The target is a Nudix hydrolase domain-containing protein from Bacilli.

Target sequence: MRDRASVILVENNKVGLIKRIRNGSIYYVFPGGGIEEGEHPETAAKREAFEELGVIVNVSKCIAKVDCNGTQYFFLAEILDGIFGTGQGEEYTDNNRDRGTYLPIWVEIEKLSYIDVKPKEVAITVQSIFN

Starting minibinder: MSEALKEIVADLEELVRLFNAIGPDASEEEPKKANEVIRPLLKAILAYLKENKVSDETRELFFSIINQVQDESDRKYLIAVFAHLFRQQ

The predicted pose of the binder on its target:
Amino acid sequence: MRDRASVILVENNKVGLIKRIRNGSIYYVFPGGGIEEGEHPETAAKREAFEELGVIVNVSKCIAKVDCNGTQYFFLAEILDGIFGTGQGEEYTDNNRDRGTYLPIWVEIEKLSYIDVKPKEVAITVQSIFN
Amino acid sequence: MSEALKEIVADLEELVRLFNAIGPDASEEEPKKANEVIRPLLKAILAYLKENKVSDETRELFFSIINQVQDESDRKYLIAVFAHLFRQQ
Repeated sequence: MRDRASVILVENNKVGLIKRIRNGSIYYVFPGGGIEEGEHPETAAKREAFEELGVIVNVSKCIAKVDCNGTQYFFLAEILDGIFGTGQGEEYTDNNRDRGTYLPIWVEIEKLSYIDVKPKEVAITVQSIFN
Repeated sequence: MSEALKEIVADLEELVRLFNAIGPDASEEEPKKANEVIRPLLKAILAYLKENKVSDETRELFFSIINQVQDESDRKYLIAVFAHLFRQQ
């Protein structure tokens, strides 16, 4: 069981997600990853945003916690510097067979109910706050 | 050193002080208050570095100050961020 931290980035009525394509399945996750030993959840969220998206963020508050195989923290955040989706080595396809393809993408908040966002309850929370 | 750079160095020193004021067992209220002050400090530093290339001596000063962050994860994060920013200059 491993705790995780993710960021909820909202700009221009869109939310920043990672599109995953694996074995013909398409789903979307919030940018984030595992919290390391001794690491505050806020720090993990900032680190993962920097590593996955190429952006420096400020996190403000945890707006959702989901208990599934550990606690998943979701922090409202804003980009202070960097361009969303930069800093990865892969452009739009990733041939890492064990992890599948992933792609940073801005998705209109109203469209979250039409795509497979994991966790679904966090997508619903985002829609309720930013509609 | 210019007056603007002196202010940015002072902002970095205050940012490090705030990171160190939040102990590993700090209450939730302490991180919230510190983050409210950290945000404008970090924004000011980032804005300055986007507009002003700094000398190698200044970069060494920045890293010496950042290395005073006691929490290993916070320190590593800040080092990675500033190394990235300096490479872009």

All structures and binding outcomes here come from computation rather than experiment.

Round 1 puts tyrosine in place of the binder's Val81, which rests against the target's Phe50 and Ile56. What does an aromatic ring do here?

Result: Predicted affinity decreases sharply. No reliable bound arrangement emerges, which suggests that the ring is too large for the space.

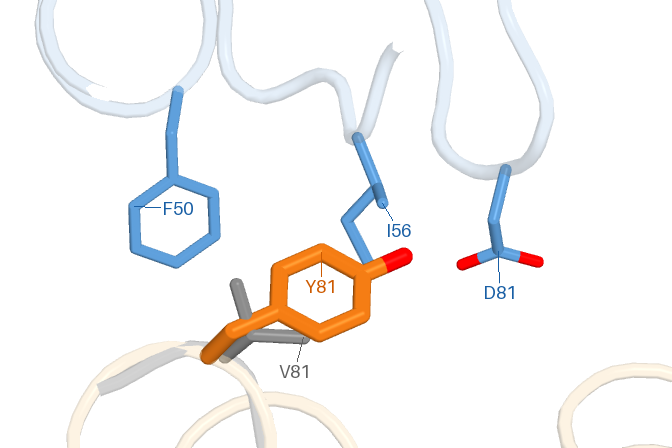
Tyrosine (orange) in place of Val81 (gray), overlaid on the earlier design's pose, with target Phe50, Ile56 and Asp81 (blue). Only one of the repeated predictions is pictured each time, with dashes for its possible hydrogen bonds; the discussion ignores those that don't recur across predictions.

What about tryptophan in place of Val81, facing the same two hydrophobic target residues?

Result: This is also computed to be strongly unfavorable, and the binder cannot be placed with confidence. Crowding is again the likely cause.

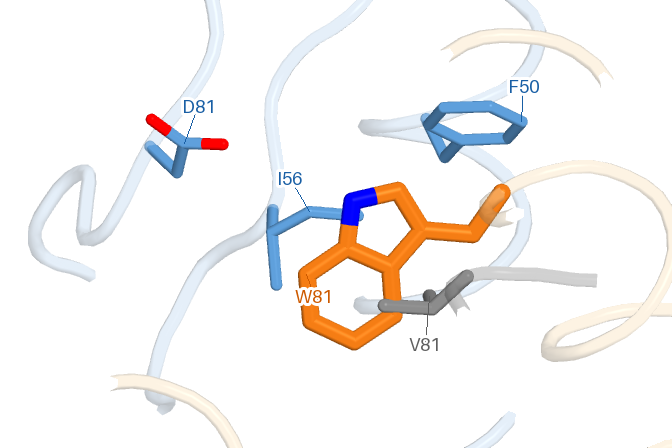
Tryptophan in place of Val81, with target Phe50, Ile56 and Asp81.

The binder's Phe19 only grazes the target's Lys46. What happens with tyrosine in place of Phe19?

Result: Predicted affinity increases greatly, and this variant becomes the incumbent, the design that later mutations build on. Tyr19 hydrogen-bonds to target Lys46, and binder Pro31 gains contact with target Glu42. The added hydroxyl plausibly suits the lysine's charged tip better than a bare ring edge.

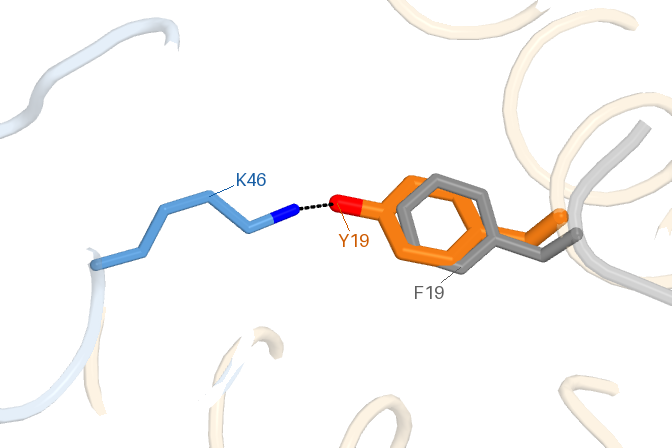
Tyrosine in place of Phe19, with target Lys46.

How does the binder fare with phenylalanine in place of Leu46, which lies against the target's Ile56, Leu80 and Asp81?

Result: The mutation is computed to be unfavorable. The ring keeps those neighbors, but binder Val81 loses touch with target Phe50, so the rigid bulk may disturb nearby packing.

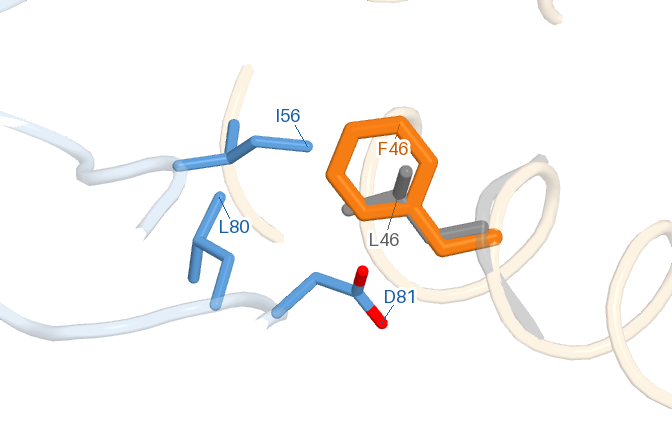
Phenylalanine in place of Leu46, with target Ile56, Leu80 and Asp81.

In the binder's fourth helix, Ser73 touches the target's Glu39. What comes of alanine in place of Ser73?

Result: Predicted affinity increases, and the mutation is kept. Ala73 holds the same contact, while binder Glu28 meets target Pro41 and binder Glu29 forms a salt bridge with target Lys65. Alanine's preference for helices may steady this part of the binder.

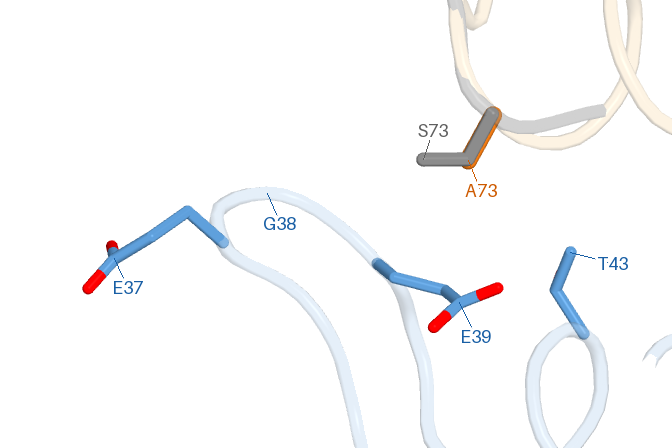
Alanine in place of Ser73, with target Glu37, Gly38, Glu39 and Thr43.

Arg39, in the binder's second helix, leans on the target's Asn58 and forms a salt bridge with its Glu78. What follows from valine in place of Arg39?

Result: Predicted affinity decreases steeply. Valine still touches Asn58 but cannot pair with Glu78, and the previous round's new contacts disappear. Binder Lys43 takes over Glu78 and binder Asn35 hydrogen-bonds to Asn58, apparently without compensating.

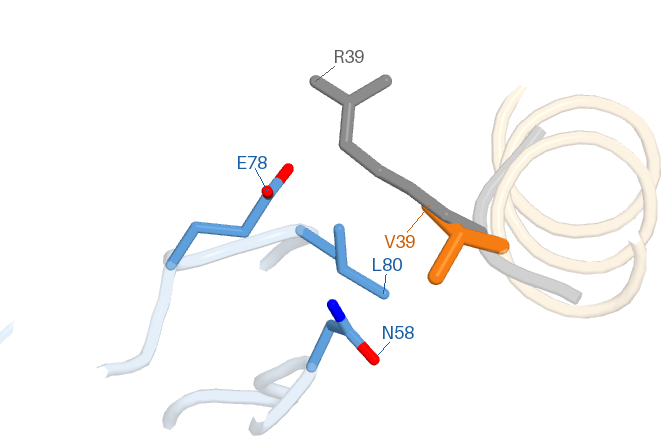
Valine in place of Arg39, with target Asn58, Glu78 and Leu80.

And leucine in place of Arg39, a longer hydrophobic option beside target Asn58 and Glu78?

Result: This too is computed to be highly unfavorable. Leucine reaches target Asn58 and Leu80, but the salt bridge is gone, as are the contacts of binder Glu28 and Glu29. Both rounds point to a need for arginine's charge and reach.

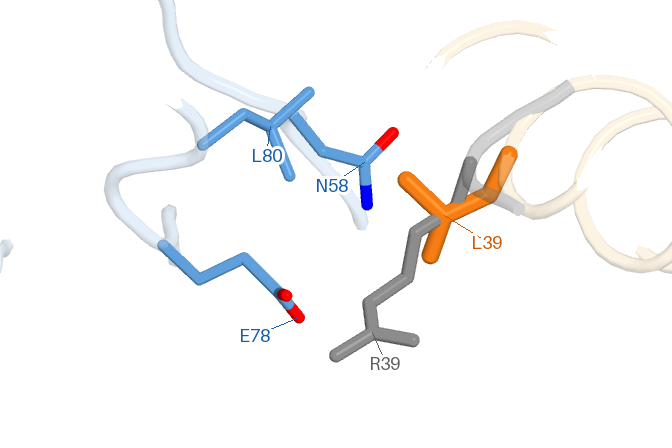
Leucine in place of Arg39, with target Asn58, Glu78 and Leu80.

The binder's Leu42 sits against the target's Leu80. What is the effect of isoleucine in place of Leu42?

Result: Predicted affinity decreases. The Leu80 contact survives, but binder Leu46 parts from target Ile56, and binder Lys32 loses its salt bridge to target Glu42. Branching closer to the backbone may shift how the helix sits.

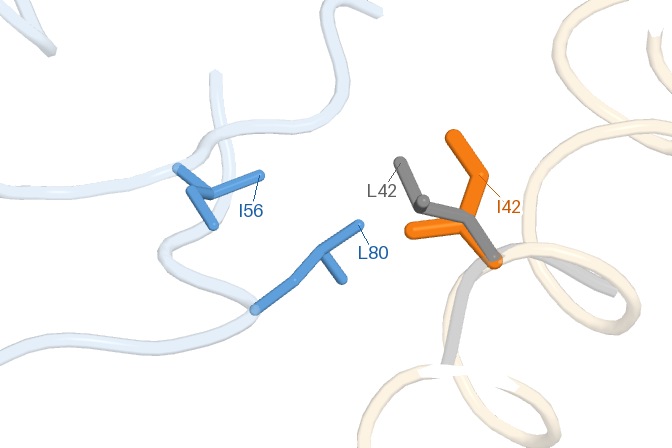
Isoleucine in place of Leu42, with target Ile56 and Leu80.

The binder's Asn35 hydrogen-bonds to the target at Glu42 and the backbone of Val59. How does arginine in place of Asn35 compare?

Result: It is computed to be very unfavorable, despite a salt bridge to target Glu42 and hydrogen bonds to the backbone of target Val59 and Ser60. Binder Pro24 gains contact with target His40, while binder Glu28 and Glu29 lose their partners. Fitting the long side chain may strain the interface, though the contacts do not clearly explain the drop.

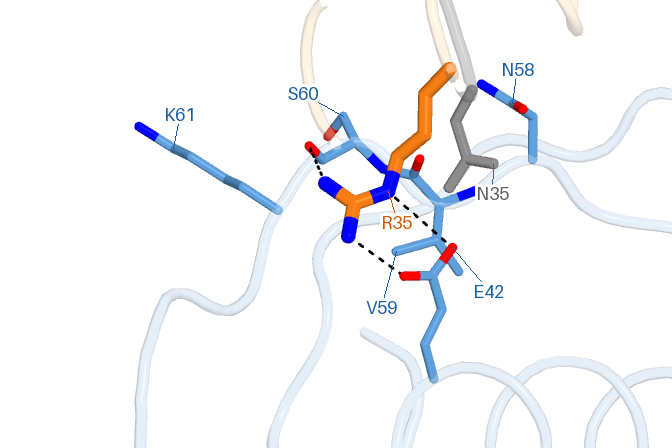
Arginine in place of Asn35, with target Glu42, Val59 and Ser60.

Binder Pro31 touches target Val59, Ser60, Lys61 and Phe75; binder Lys32 holds target Glu42 by a salt bridge and a backbone hydrogen bond; and binder Leu85 meets target Ile56. What happens with arginine in place of Pro31, glutamine in place of Lys32 and lysine in place of Leu85?

Result: The combination is computed to be favorable and becomes the incumbent. Arg31 hydrogen-bonds to target His40 and lies against Glu42, while Gln32 rests on target Ser60 and Lys61. Lys85 keeps the Ile56 contact and adds a salt bridge to target Asp81. Binder Glu28 replaces Glu29 as the partner of target Lys65. Positive charges near acidic target residues may help, but no single mutation can be credited.

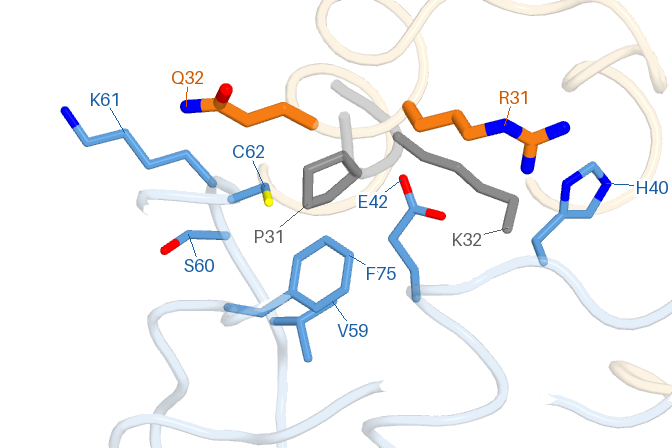
Arginine in place of Pro31 and glutamine in place of Lys32, with target His40, Glu42, Val59, Ser60, Lys61 and Phe75.

What does leucine in place of Lys50 do, where the binder just brushes the target's Asp81?

Result: Predicted affinity is essentially unchanged, so the incumbent stays. Leucine finds no lasting partner, suggesting that this position contributes little.

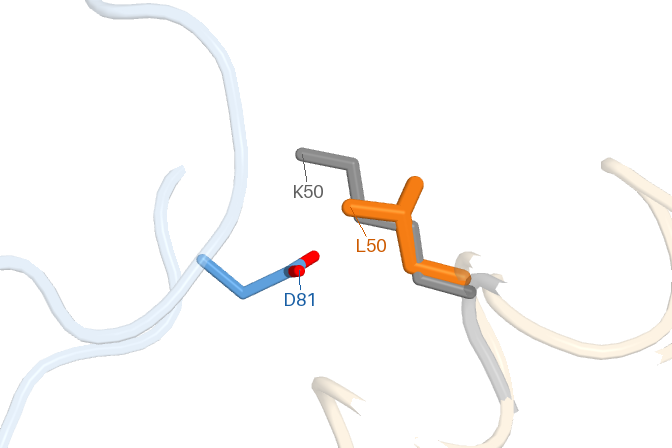
Leucine in place of Lys50, with target Asp81.

The binder's Leu46 now contacts the target's Ile56 and acidic Asp81. What about lysine in place of Leu46?

Result: Predicted affinity decreases drastically, and no dependable complex is modelled. Burying a charge beside Ile56 probably costs more than pairing with Asp81 could return.

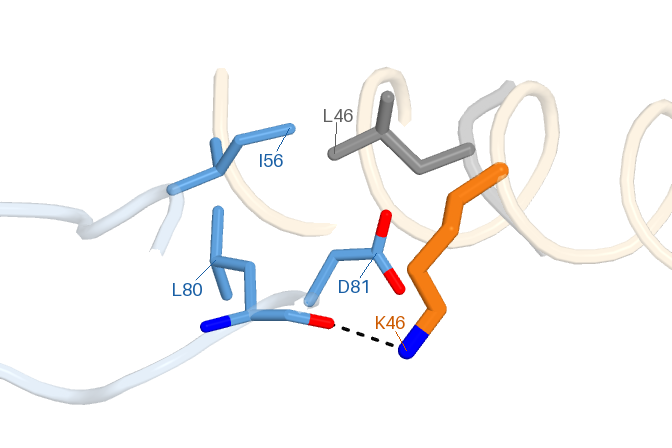
Lysine in place of Leu46, with target Ile56, Leu80 and Asp81.

How does the binder respond to leucine in place of Asp74, which hydrogen-bonds to the target's Thr43?

Result: The mutation is computed to be neutral and is not kept. Leucine rests against Thr43, binder Tyr77 reaches target Phe50, and binder Asn35 hydrogen-bonds to target Glu42, while binder Tyr19 loses its bond to target Lys46. Gains and losses may cancel.

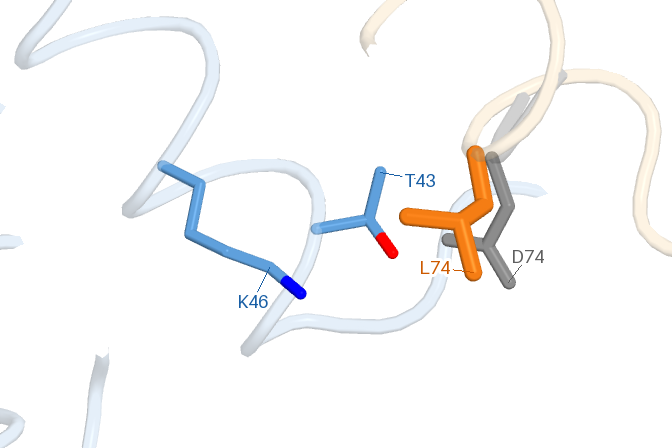
Leucine in place of Asp74, with target Thr43 and Lys46.

In the incumbent, Asn35 hydrogen-bonds to the backbone of target Val59. What comes of valine in place of Asn35?

Result: Predicted affinity decreases sharply. Valine scarcely reaches target Asn58 and Val59, and binder Arg31 loses contact with target Glu42. The likely problem is a short, nonpolar side chain with no hydrogen bond to offer.

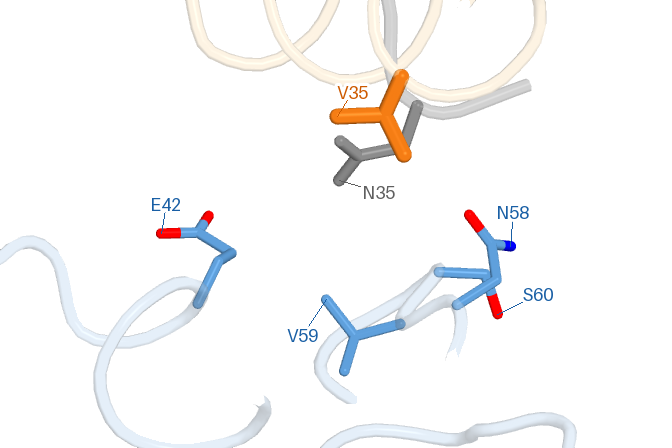
Valine in place of Asn35, with target Glu42, Asn58, Val59 and Ser60.

What happens with isoleucine in place of Leu41, glutamate in place of Asp56 and leucine in place of Ile79, all binder positions without a persistent target contact?

Result: Predicted affinity holds about level, and the incumbent stands. The new residues also stay clear of the target, and the fold presumably tolerates such conservative mutations.

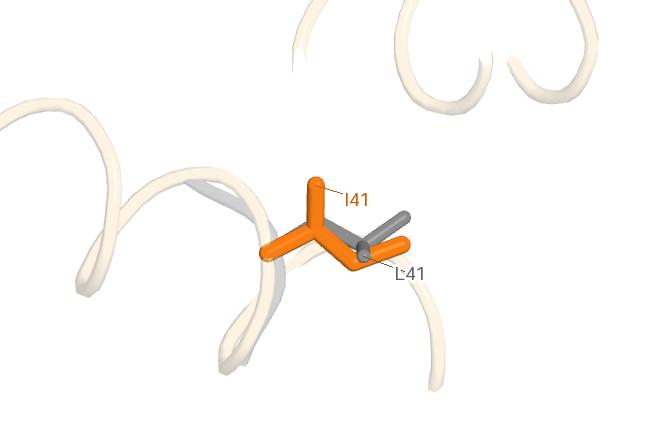
Isoleucine in place of Leu41, with no target residue near enough to draw.

The binder's Val81 still sits against target Phe50 and Ile56. How does alanine in place of Val81 fare?

Result: It is computed to make little difference, and valine stays. Alanine touches Ile56 but not Phe50. The site seems to accept a smaller side chain far more readily than a large ring.

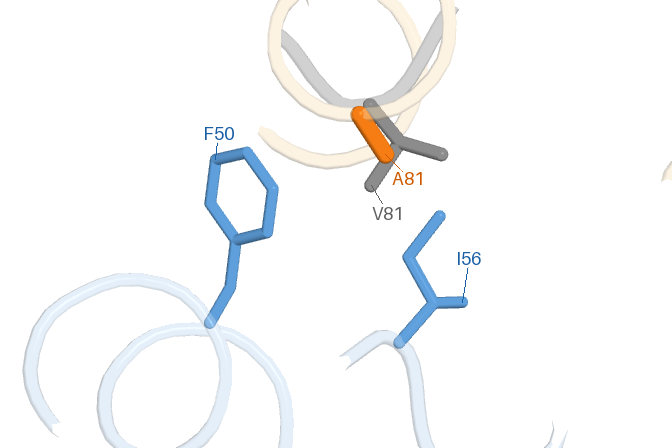
Alanine in place of Val81, with target Phe50 and Ile56.

What is the effect of aspartate in place of Glu28, the binder's salt-bridge partner for target Lys65?

Result: Predicted affinity hardly moves, and Glu28 is retained. The shorter acid only skims Lys65, and binder Lys43 leaves target Leu80, while binder Asn35 gains contacts with target Glu42, Asn58 and Val59. The bridge may be minor, or its loss may be offset.

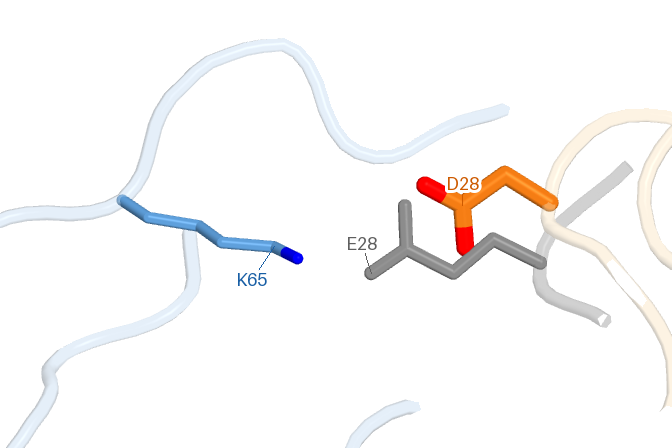
Aspartate in place of Glu28, with target Lys65.

What does methionine in place of Leu46 do, where the binder meets target Ile56 and Asp81?

Result: The computed effect is neutral, leaving the incumbent as it is. Methionine preserves both contacts, with some gains and losses elsewhere. Its flexible, nonpolar chain probably fills the space much as leucine does.

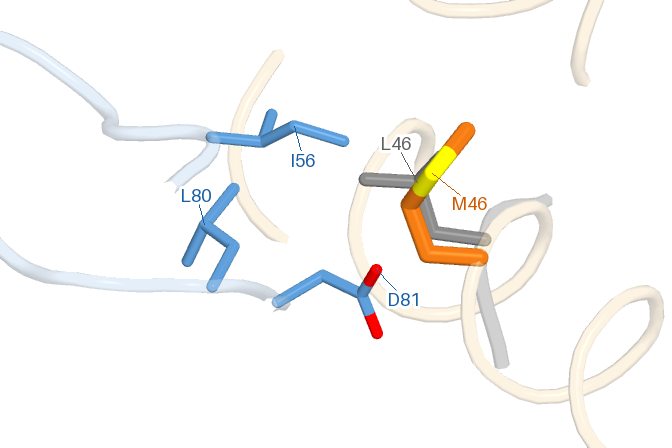
Methionine in place of Leu46, with target Ile56, Leu80 and Asp81.

The best design overall carries Tyr19, Arg31, Gln32, Ala73 and Lys85. Its predicted affinity is far above that of the start, and its interface is modelled with confidence.

Final sequence: MSEALKEIVADLEELVRLYNAIGPDASEEERQKANEVIRPLLKAILAYLKENKVSDETRELFFSIINQVQDEADRKYLIAVFAHKFRQQ

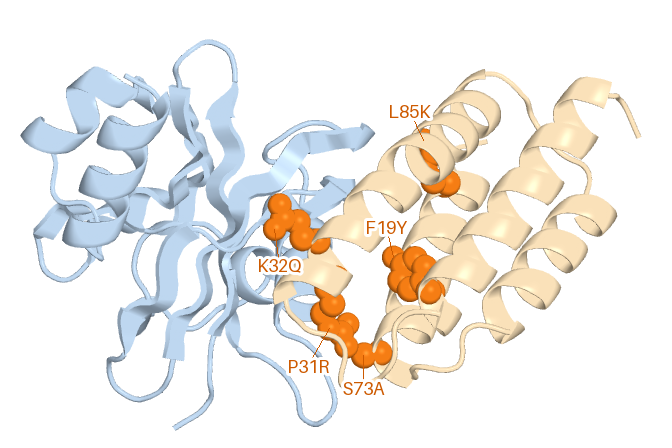
The final complex, with the target pale blue, the binder pale orange and side chains that differ from the start as orange spheres.

Against this target, the predictions favor a binder whose second and fourth helices cover the hydrophobic target residues Phe50, Ile56 and Leu80. On the binder, that means leucine at 42, leucine or methionine at 46, and valine or alanine at 81. Around this patch they favor polar partners: Arg39 for target Glu78, Asn35 for the backbone of target Val59, and Tyr19 beside target Lys46. They also prefer alanine at binder position 73 and, as a group, Arg31, Gln32 and Lys85. Binder Tyr77 and His84 contact the target's helix but are untested.

The binder choices predicted to weaken binding are large aromatics at 81, phenylalanine or lysine at 46, isoleucine at 42, valine or leucine at 39, and arginine or valine at 35.